# Interface edits in a minibinder against biotin carboxyl carrier protein

Target, the biotin carboxyl carrier protein of acetyl-CoA carboxylase from Chlamydiota: MDLKQIKELIAAMEKAGLKKMRLKEEKGFEIELERHFEHPHPPPRHEPHPHFVPSPTPPPPRHIPEEEKIEAPKEGDYVSSPMVGTYYASPSPDDPHYVKVGDEVEEDTVVCIIEAMKVMNEVKAGKKGKIAEVLLSNADPVEFGTHLFRIE

Starting minibinder, 94 residues: GPARAERLYRALYRGAAEDPGLSDADRRRAFMLLYRLYQNVLPVLADIIHEYFPPGSTAELEFETEREVLTVRFRREGEGYVVLELRYRRLPPQ

The two are predicted to dock like this:
């Protein structure tokens, strides 16, 4: 492995909160990487999603009345779902919600997860502001454009 | 790349989902760790695996945070992966 790959993997480990990673191939190739944690690392307790239902069947072809309105935001700004899926307010049942009413957020603040096709997708606020309203509950289905939060 | 990362993520996710030895709580914790890995580590790691590991080879991955360890033994099969064994455990607080 070259030095560039090692550096890239170490940087990725930091972002993921890994202390140590090992990769061993049966014929003797082995890498062990360990990071020293100097930063205050809030417990990275983004706990599992409640996957109580099996993956939804593929959505049938939508027989949606054409141009079902995508409501334009009226007052304030909204964070909207970028995809069809299932809303989760926390990474696991054991964790607090990513945000609650009154929280300040920034463009890169993760506010929820949308699970689609067994892939968990973090949704970021996309703007600065304060959470004025949380519009959904855990396990609620969402579509593209569903309002998730109102920001003021 | 992104396709390799997704195939690796899906294989690991399936391994955790189907492991009869995980409690519901630990399975959910493993899913969340896998999601963080997918976002940050698996894109790099999958390319390394493809570059250095022959198809059909067996390998072991270990990921450790301050709170948990996930260990996976898998085999490369074509462009994909088959999980052979998965273990997850919580670490004591410290």
């Amino acid at each position: 492995m070259d030095l560039k790959q090692i550096k890239e993997l170490i940087a990725a480990m930091e972002k993921a909160g890994l202390k140590k990673m090992r990769l061993k191939e049966e014929k003797g190739f082995e890498i062990e990487l360990e990071r020293h944690f100097e930063h205050p690392h809030p417990p990275p307790r983004h706990e599992p999603h409640p996957h109580f239902v099996p993956s939804p069947t593929p959505p049938p072809p939508r027989h949606i009345p054409e141009e079902e309105k995508i409501e334009a935001p009226k007052e304030g700004d909204y964070v909207s779902s970028p995809m069809v899926g299932t809303y989760y307010a926390s990474p696991s049942p054991d964790d607090p919600h990513y945000v609650k009413v009154g929280d300040e957020v920034e463009e890169d603040t993760v506010v929820c997860i949308i699970e689609a096709m067994k892939v968990m997708n973090e949704v970021k606020a996309g703007k600065k502001g304060k959470i004025a309203e949380v519009l959904l509950s855990n396990a609620d289905p969402v579509e593209f454009g569903t309002h998730l939060f109102r920001i003021e | 790349g992104p396709a390799r990362a997704e195939r690796l993520y899906r294989a690991l996710y399936r391994g955790a989902a189907e492991d009869p030895g995980l409690s519901d709580a630990d399975r959910r914790r493993a899913f969340m760790l896998l999601y963080r890995l997918y976002q940050n580590v698996l894109p790099v790691l999958a390319d390394i695996i493809h570059e250095y590991f022959p198809p059909g080879s067996t390998a072991e991955l270990e990921f450790e945070t301050e709170r948990e360890v996930l260990t996976v033994r898998f085999r490369r099969e074509g462009e994909g992966y088959v999980v052979l064994e998965l273990r997850y455990r919580r670490l004591p607080p410290q």

All structures, and every judgment of whether an edit strengthened, weakened or preserved binding, were computed rather than measured.

In the starting model, the binder's first strand paired through its backbone with the target segment from Lys19 to Glu26. The binder's second helix lay along the target helix bearing Gln5, Leu9, Ala12 and Ala16, and also reached target Met120. Together with their connecting loop, these binder elements covered a nonpolar surface formed by target Leu18, Met21, Leu23 and Phe29. Each design was built from and compared with the best one so far, termed the reference.

## The paired strand and its flanking helix

When Phe53 to Ile and Glu62 to Tyr were introduced into the starting binder, predicted binding improved. In the connecting loop, Ile53 kept the phenylalanine's contacts with target Leu23, Glu25 and Phe29, but not Lys24. On the strand, Tyr62 retained the backbone hydrogen bond to target Arg22 and traded a salt bridge with that residue for packing against target Lys20 and Arg22, whose long side chains can suit an aromatic ring. The binder also moved, adding a hydrogen bond from its Ser57 to target Glu25 and bringing its Phe74 against target Leu23. Neither edit could be credited alone, and both were carried forward in the new reference.

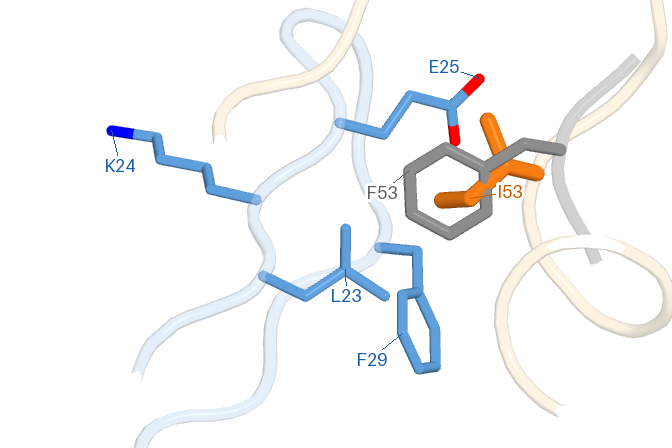
Binder Phe53 to Ile, with the old side chain in gray, the new one in orange, and target Leu23, Lys24, Glu25 and Phe29 in blue. Each close-up shows one of several predicted models, with close polar atoms joined by dashes; the text follows the consensus of the predictions, so the two can differ.

A design with Met32 to Leu, Thr58 to Glu and Gly80 to Asp was predicted to be neither stronger nor weaker than the reference. Binder Met32 had rested on target Pro91 and Met120, whereas Leu32 found no lasting partner in the shifted pose. Binder Glu58 preserved the backbone pairing with target Glu26 despite bringing like charges together, and position 80 had no stable target contact in either form. The edits were not retained.

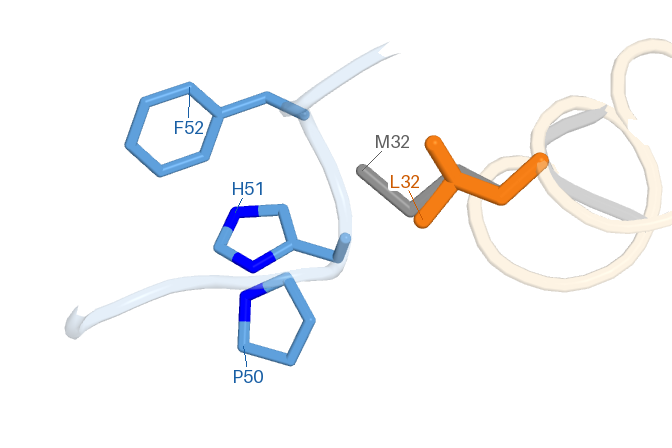
Binder Met32 to Leu with target Pro50, His51 and Phe52, the old binder superimposed on the new pose.

Val44 to Arg, Leu61 to Trp and Glu64 to Asp were expected to leave the binder holding the target far less tightly. In the reference, binder Val44 had met target Glu8 and Leu9, and binder Leu61 had met target Leu23. Binder Glu64 had paired with the backbone of target Lys19 and Lys20 and formed a salt bridge with Lys19. The edited binder could not be placed reliably, so its contacts were unknown. Crowding by arginine or tryptophan and the shorter reach of aspartate were all plausible causes. The reference was kept.

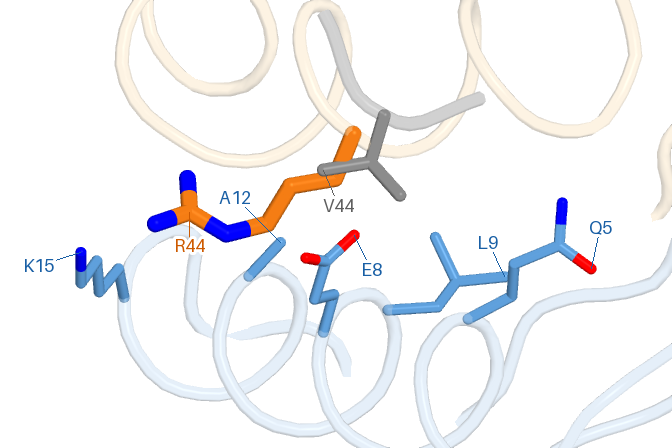
Binder Val44 to Arg, superimposed on the earlier pose, with target Gln5, Glu8, Leu9, Ala12 and Lys15.

With Leu45 to Ile and Glu64 to Tyr, the modelled interaction was undermined. Binder Ile45 still touched target Met21, which binder Val41 now reached as well. Binder Tyr64 kept the backbone pairing and the contact with target Lys20, but lost the salt bridge to target Lys19. That lost charge pair was the most visible explanation, although isoleucine's poorer fit to a helix may have contributed. Both edits were dropped.

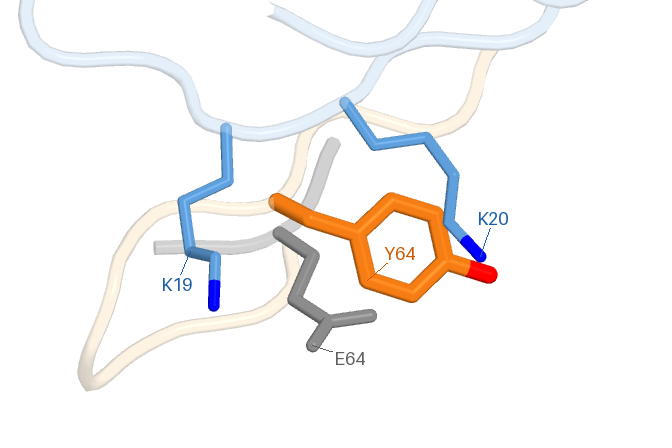
Binder Glu64 to Tyr beside target Lys19 and Lys20.

## The connecting loop and the second helix

When Met32 to Leu, Pro54 to Arg and Thr58 to Glu were introduced into the reference, computed binding improved. Binder Pro54 had only grazed target Glu25. Arg54 formed a salt bridge and a backbone hydrogen bond with that glutamate, and also hydrogen-bonded to the backbone of target Lys27. Unlike proline, arginine offers both a positive charge and a backbone NH to an acidic neighbor. As the pose adjusted, binder Leu32 lay against target Pro91 and Ile113 instead of Pro91 and Met120, while binder Glu58 stayed paired with target Glu26.

The edits at positions 32 and 58 had given no gain alongside Gly80 to Asp, so Arg54 was the likeliest source of the improvement, though it was never tested alone. All three edits entered the new reference.

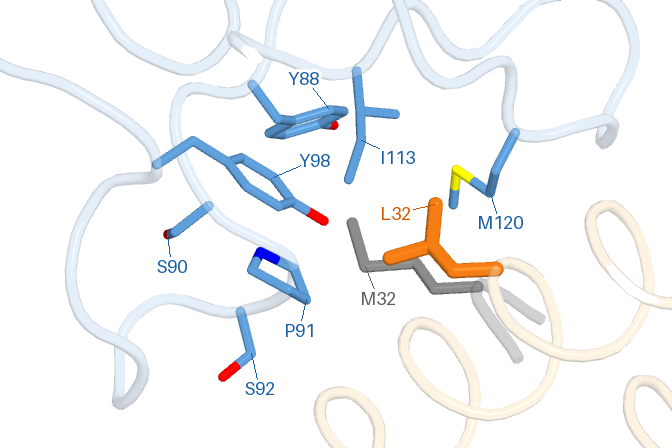
Binder Met32 to Leu among target residues including Tyr88, Pro91, Ile113 and Met120.

The design carrying Gln39 to Arg and Val82 to Arg was built from this reference and was predicted to bind about equally well. Neither binder position, on the second helix and third strand respectively, engaged the target steadily before or after. The pose moved, but the added charges apparently found no partner, and they were not kept.

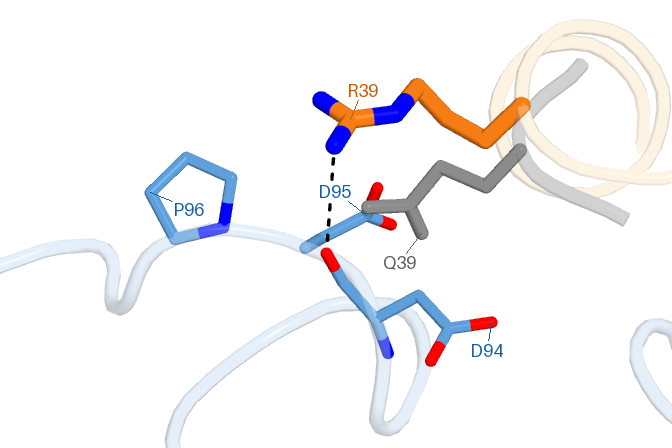
Binder Gln39 to Arg with target Asp94, Asp95 and Pro96.

Phe31 to His, Leu32 to Tyr and Ile53 to His were predicted to loosen the binder's hold. In a shifted pose, binder His31 only brushed target Met120, which the phenylalanine had covered, and binder Tyr32 kept target Pro91 but lost Ile113. Binder His53 gained a hydrogen bond to target Glu25 while leaving target Leu23 and Phe29. Each edit thus gave up nonpolar contact, which the new hydrogen bond seemingly did not repay. The reference stood.

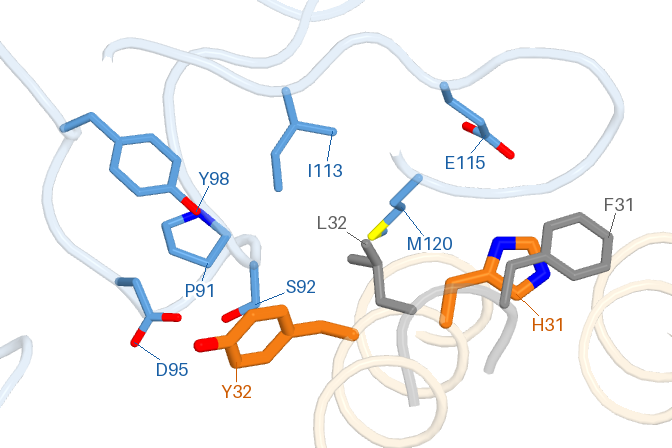
Binder Leu32 to Tyr and Phe31 to His with target residues including Pro91, Ile113 and Met120.

Owing to Leu37 to Gln and Ile53 to Ser, the computed interaction was weakened. Binder Gln37 still met target Leu18, but placed a polar group by that nonpolar residue. Binder Ser53 retained only target Glu25, losing Leu23 and Phe29. The accompanying movement added some packing elsewhere, but cost binder Arg54 its salt bridge to target Glu25 and its bond to target Lys27, and binder Arg36 its bond to target Ala16. Together with the histidine result, this suggested that a nonpolar residue at position 53 helped seat the loop, although neither design isolated it. The edits were discarded.

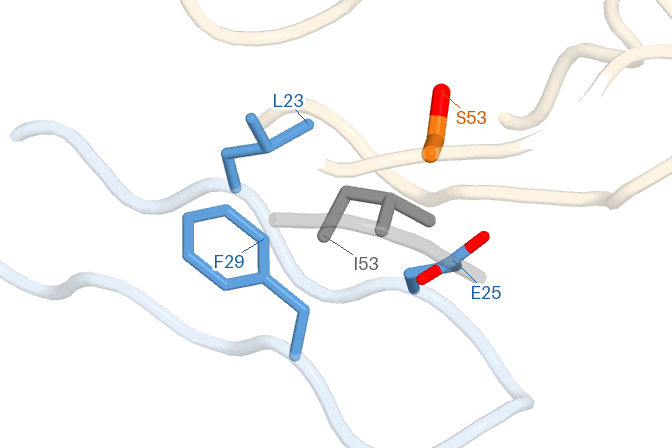
Binder Ile53 to Ser beside target Leu23, Glu25 and Phe29.

## The strand's side chains and the interface rim

When Glu60 to Gln and Glu66 to Asp were introduced, predicted binding held steady. Binder Gln60 lost the salt bridge to target Arg22 but maintained backbone pairing with target Lys24. With a change in pose, binder residue 66 left target Phe37 for a glancing contact with target Lys19. Neither lost contact appeared essential, and the reference was unchanged.

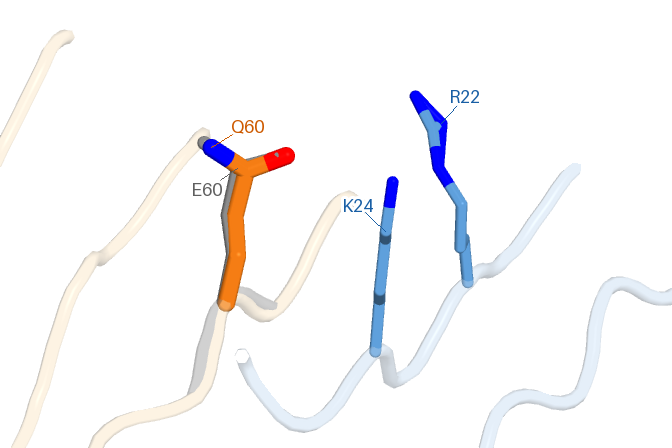
Binder Glu60 to Gln with target Arg22 and Lys24, the old binder superimposed on the new pose.

A design combining Tyr13 to Arg, Leu32 to Arg and Glu58 to Thr was modelled as neither the stronger nor the weaker binder. The pose shifted, and binder residue 13, on the first helix, exchanged its packing and hydrogen bond with target Lys118 for a salt bridge to target Asp95. Binder Arg32 left target Pro91 and Ile113 to lie against target Met120 and bond to its backbone. Binder Thr58 kept the strand pairing while removing the like charge near target Glu26, but binder Glu6 now approached target Asp94. These changes may have offset one another, and none was adopted.

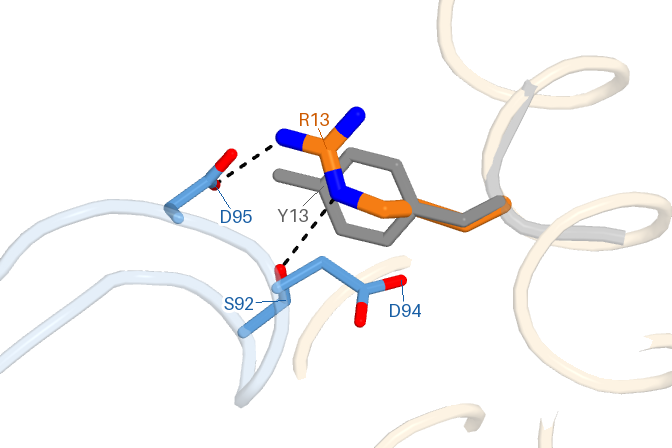
Binder Tyr13 to Arg with target Ser92, Asp94 and Asp95, the old binder superimposed on the new pose.

Arg28 to Tyr, Leu32 to Ile and Glu66 to Asp were expected to leave binding about as tight as before. Binder residue 28 gave up target Met120 and only skimmed target Tyr88. Binder Ile32 no longer held target Pro91 or Ile113, and binder Asp66 lost target Phe37. Tolerance of these losses implied that the rim contributed little. The reference remained in place.

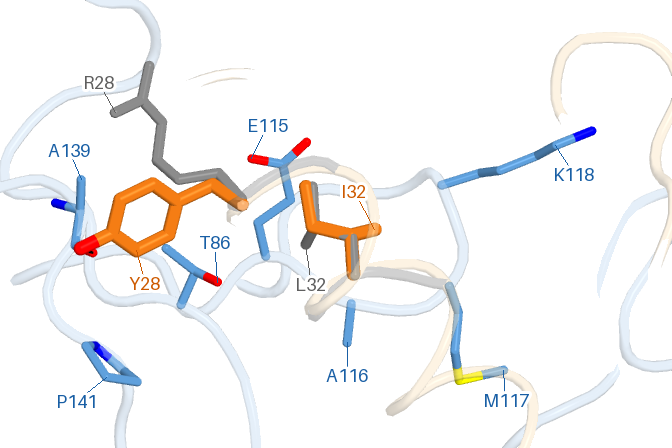
Binder Arg28 to Tyr and Leu32 to Ile with target residues including Thr86, Glu115 and Lys118, the old binder superimposed on the new pose.

After Arg28 to Thr and Tyr35 to Arg, the predicted strength of the interaction was undisturbed. Binder Thr28 lost contact with target Met120. Binder Tyr35 had been in marginal contact with target Met120, Asn121 and Glu122, and Arg35 instead reached target Pro141 in an altered pose. This stretch of the helix again seemed to have no fixed requirement for a partner. Neither edit was kept.

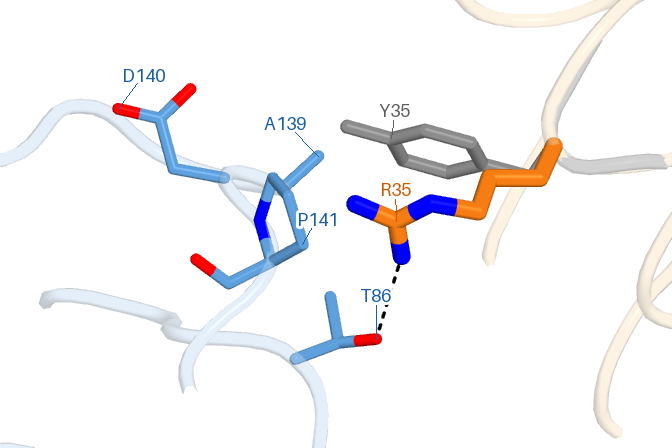
Binder Tyr35 to Arg with target Thr86, Ala139, Asp140 and Pro141, the old binder superimposed on the new pose.

## Around the target's N-terminal helix and adjoining strand

When Arg36 to Asn, Glu51 to Leu and Tyr52 to His were introduced, modelled binding stayed about level. Binder Asn36 reproduced the arginine's packing and hydrogen bond with target Ala16. Binder Leu51 and His52 both lost hydrogen bonds to target Gln5, but His52 remained against target Met1 and Phe29, and a shift brought binder Ile48 onto target Leu9. The bonds to Gln5 therefore appeared dispensable while the nearby packing persisted. The reference was retained.

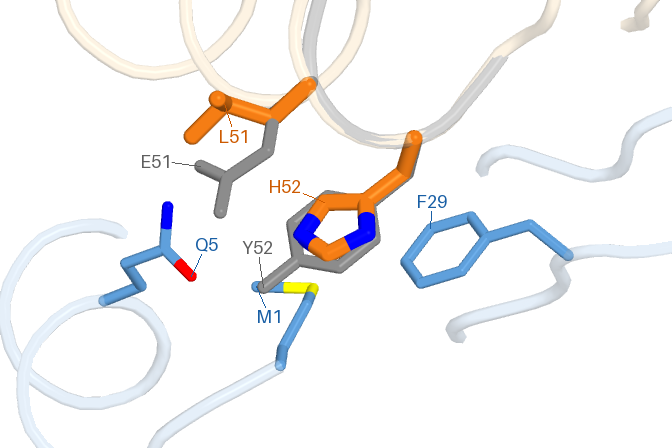
Binder Tyr52 to His and Glu51 to Leu with target Met1, Gln5 and Phe29, the old binder superimposed on the new pose.

The design with Tyr35 to Leu, Glu60 to Asp and Glu66 to Gln roughly matched the reference in predicted affinity. Binder Leu35 lost the tyrosine's faint contacts, binder Gln66 stayed on target Phe37, and binder Thr65 slipped off target Leu18 as the pose changed. Binder Asp60, like glutamine before it, kept the backbone bond to target Lys24 without bridging to target Arg22, further evidence that this salt bridge was optional. The edits were not carried forward.

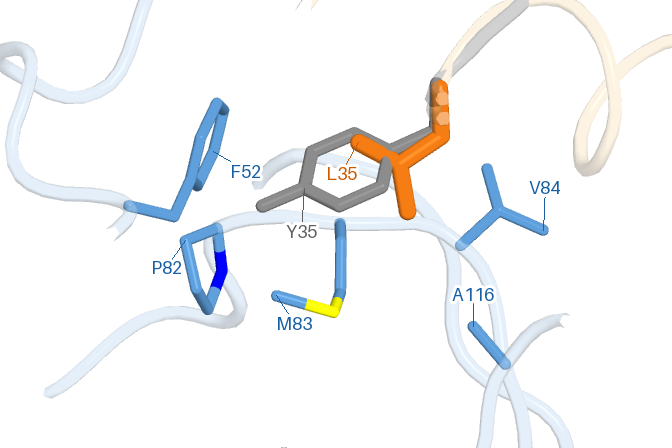
Binder Tyr35 to Leu with target Phe52, Pro82, Met83, Val84 and Ala116, the old binder superimposed on the new pose.

Ala25 to Pro, Leu37 to Ser and Phe63 to Ser were predicted to leave the binder less tightly bound. Binder Leu37 had covered target Leu18, and binder Phe63 both Leu18 and Met21, whereas the serines made only slight contacts. Binder Val41 and Leu61 moved onto target Met21, but Leu61 left target Leu23, and binder Arg36 lost its hydrogen bond to target Ala16. Binder Pro25 gave up only a faint contact with target Ser92, although proline could also have affected the helix. Loss of nonpolar cover was the likeliest cause, and the edits were rejected.

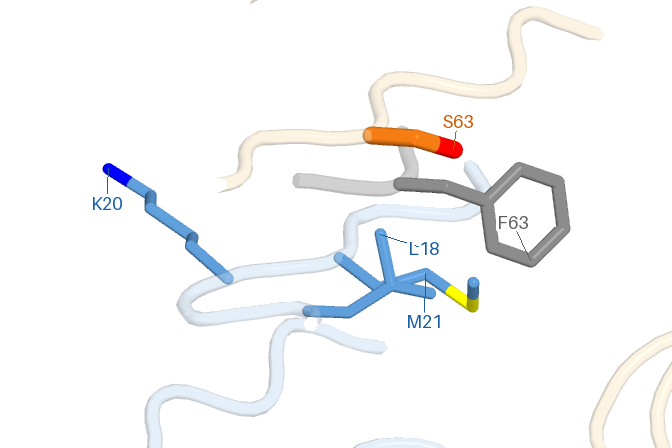
Binder Phe63 to Ser beside target Leu18, Lys20 and Met21.

## The whole interface

The best design carried Met32 to Leu, Phe53 to Ile, Pro54 to Arg, Thr58 to Glu and Glu62 to Tyr. It was predicted to bind far better than the starting binder, and its interface was modelled with confidence.

Final sequence: GPARAERLYRALYRGAAEDPGLSDADRRRAFLLLYRLYQNVLPVLADIIHEYIRPGSEAELYFETEREVLTVRFRREGEGYVVLELRYRRLPPQ

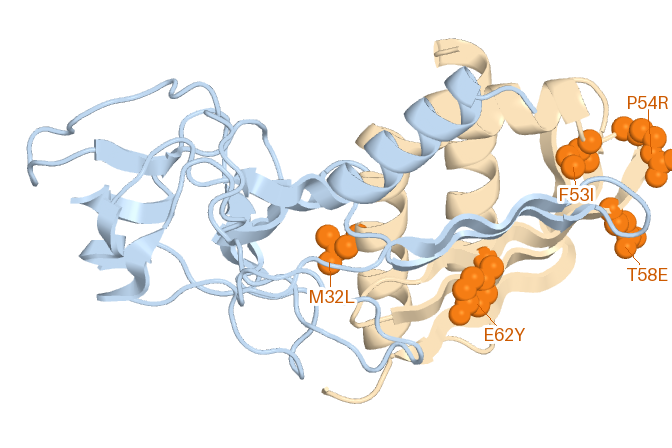
The final complex, with the target in pale blue, the binder in pale orange, and side chains that differ from the start as orange spheres.

The predictions favored a binder whose residues 58, 60, 62 and 64 paired with the target's backbone, while nonpolar side chains at 37, 45, 49, 53, 61 and 63 covered target Leu18, Met21, Leu23 and Phe29. The preferred loop had isoleucine at 53 and arginine at 54, the latter engaging target Glu25. The preferred strand had tyrosine at 62, along target Lys20 and Arg22, and glutamate at 64, opposite target Lys19. Because edits came in groups, these individual preferences remained inferences.

Binder positions 28, 32, 35, 58, 60 and 66 each accepted more than one side chain, and the hydrogen bonds to target Gln5 appeared optional. The predictions disfavored designs that put small or polar residues at binder positions 37, 53 or 63, replaced Glu64, or introduced bulky residues at 44 and 61.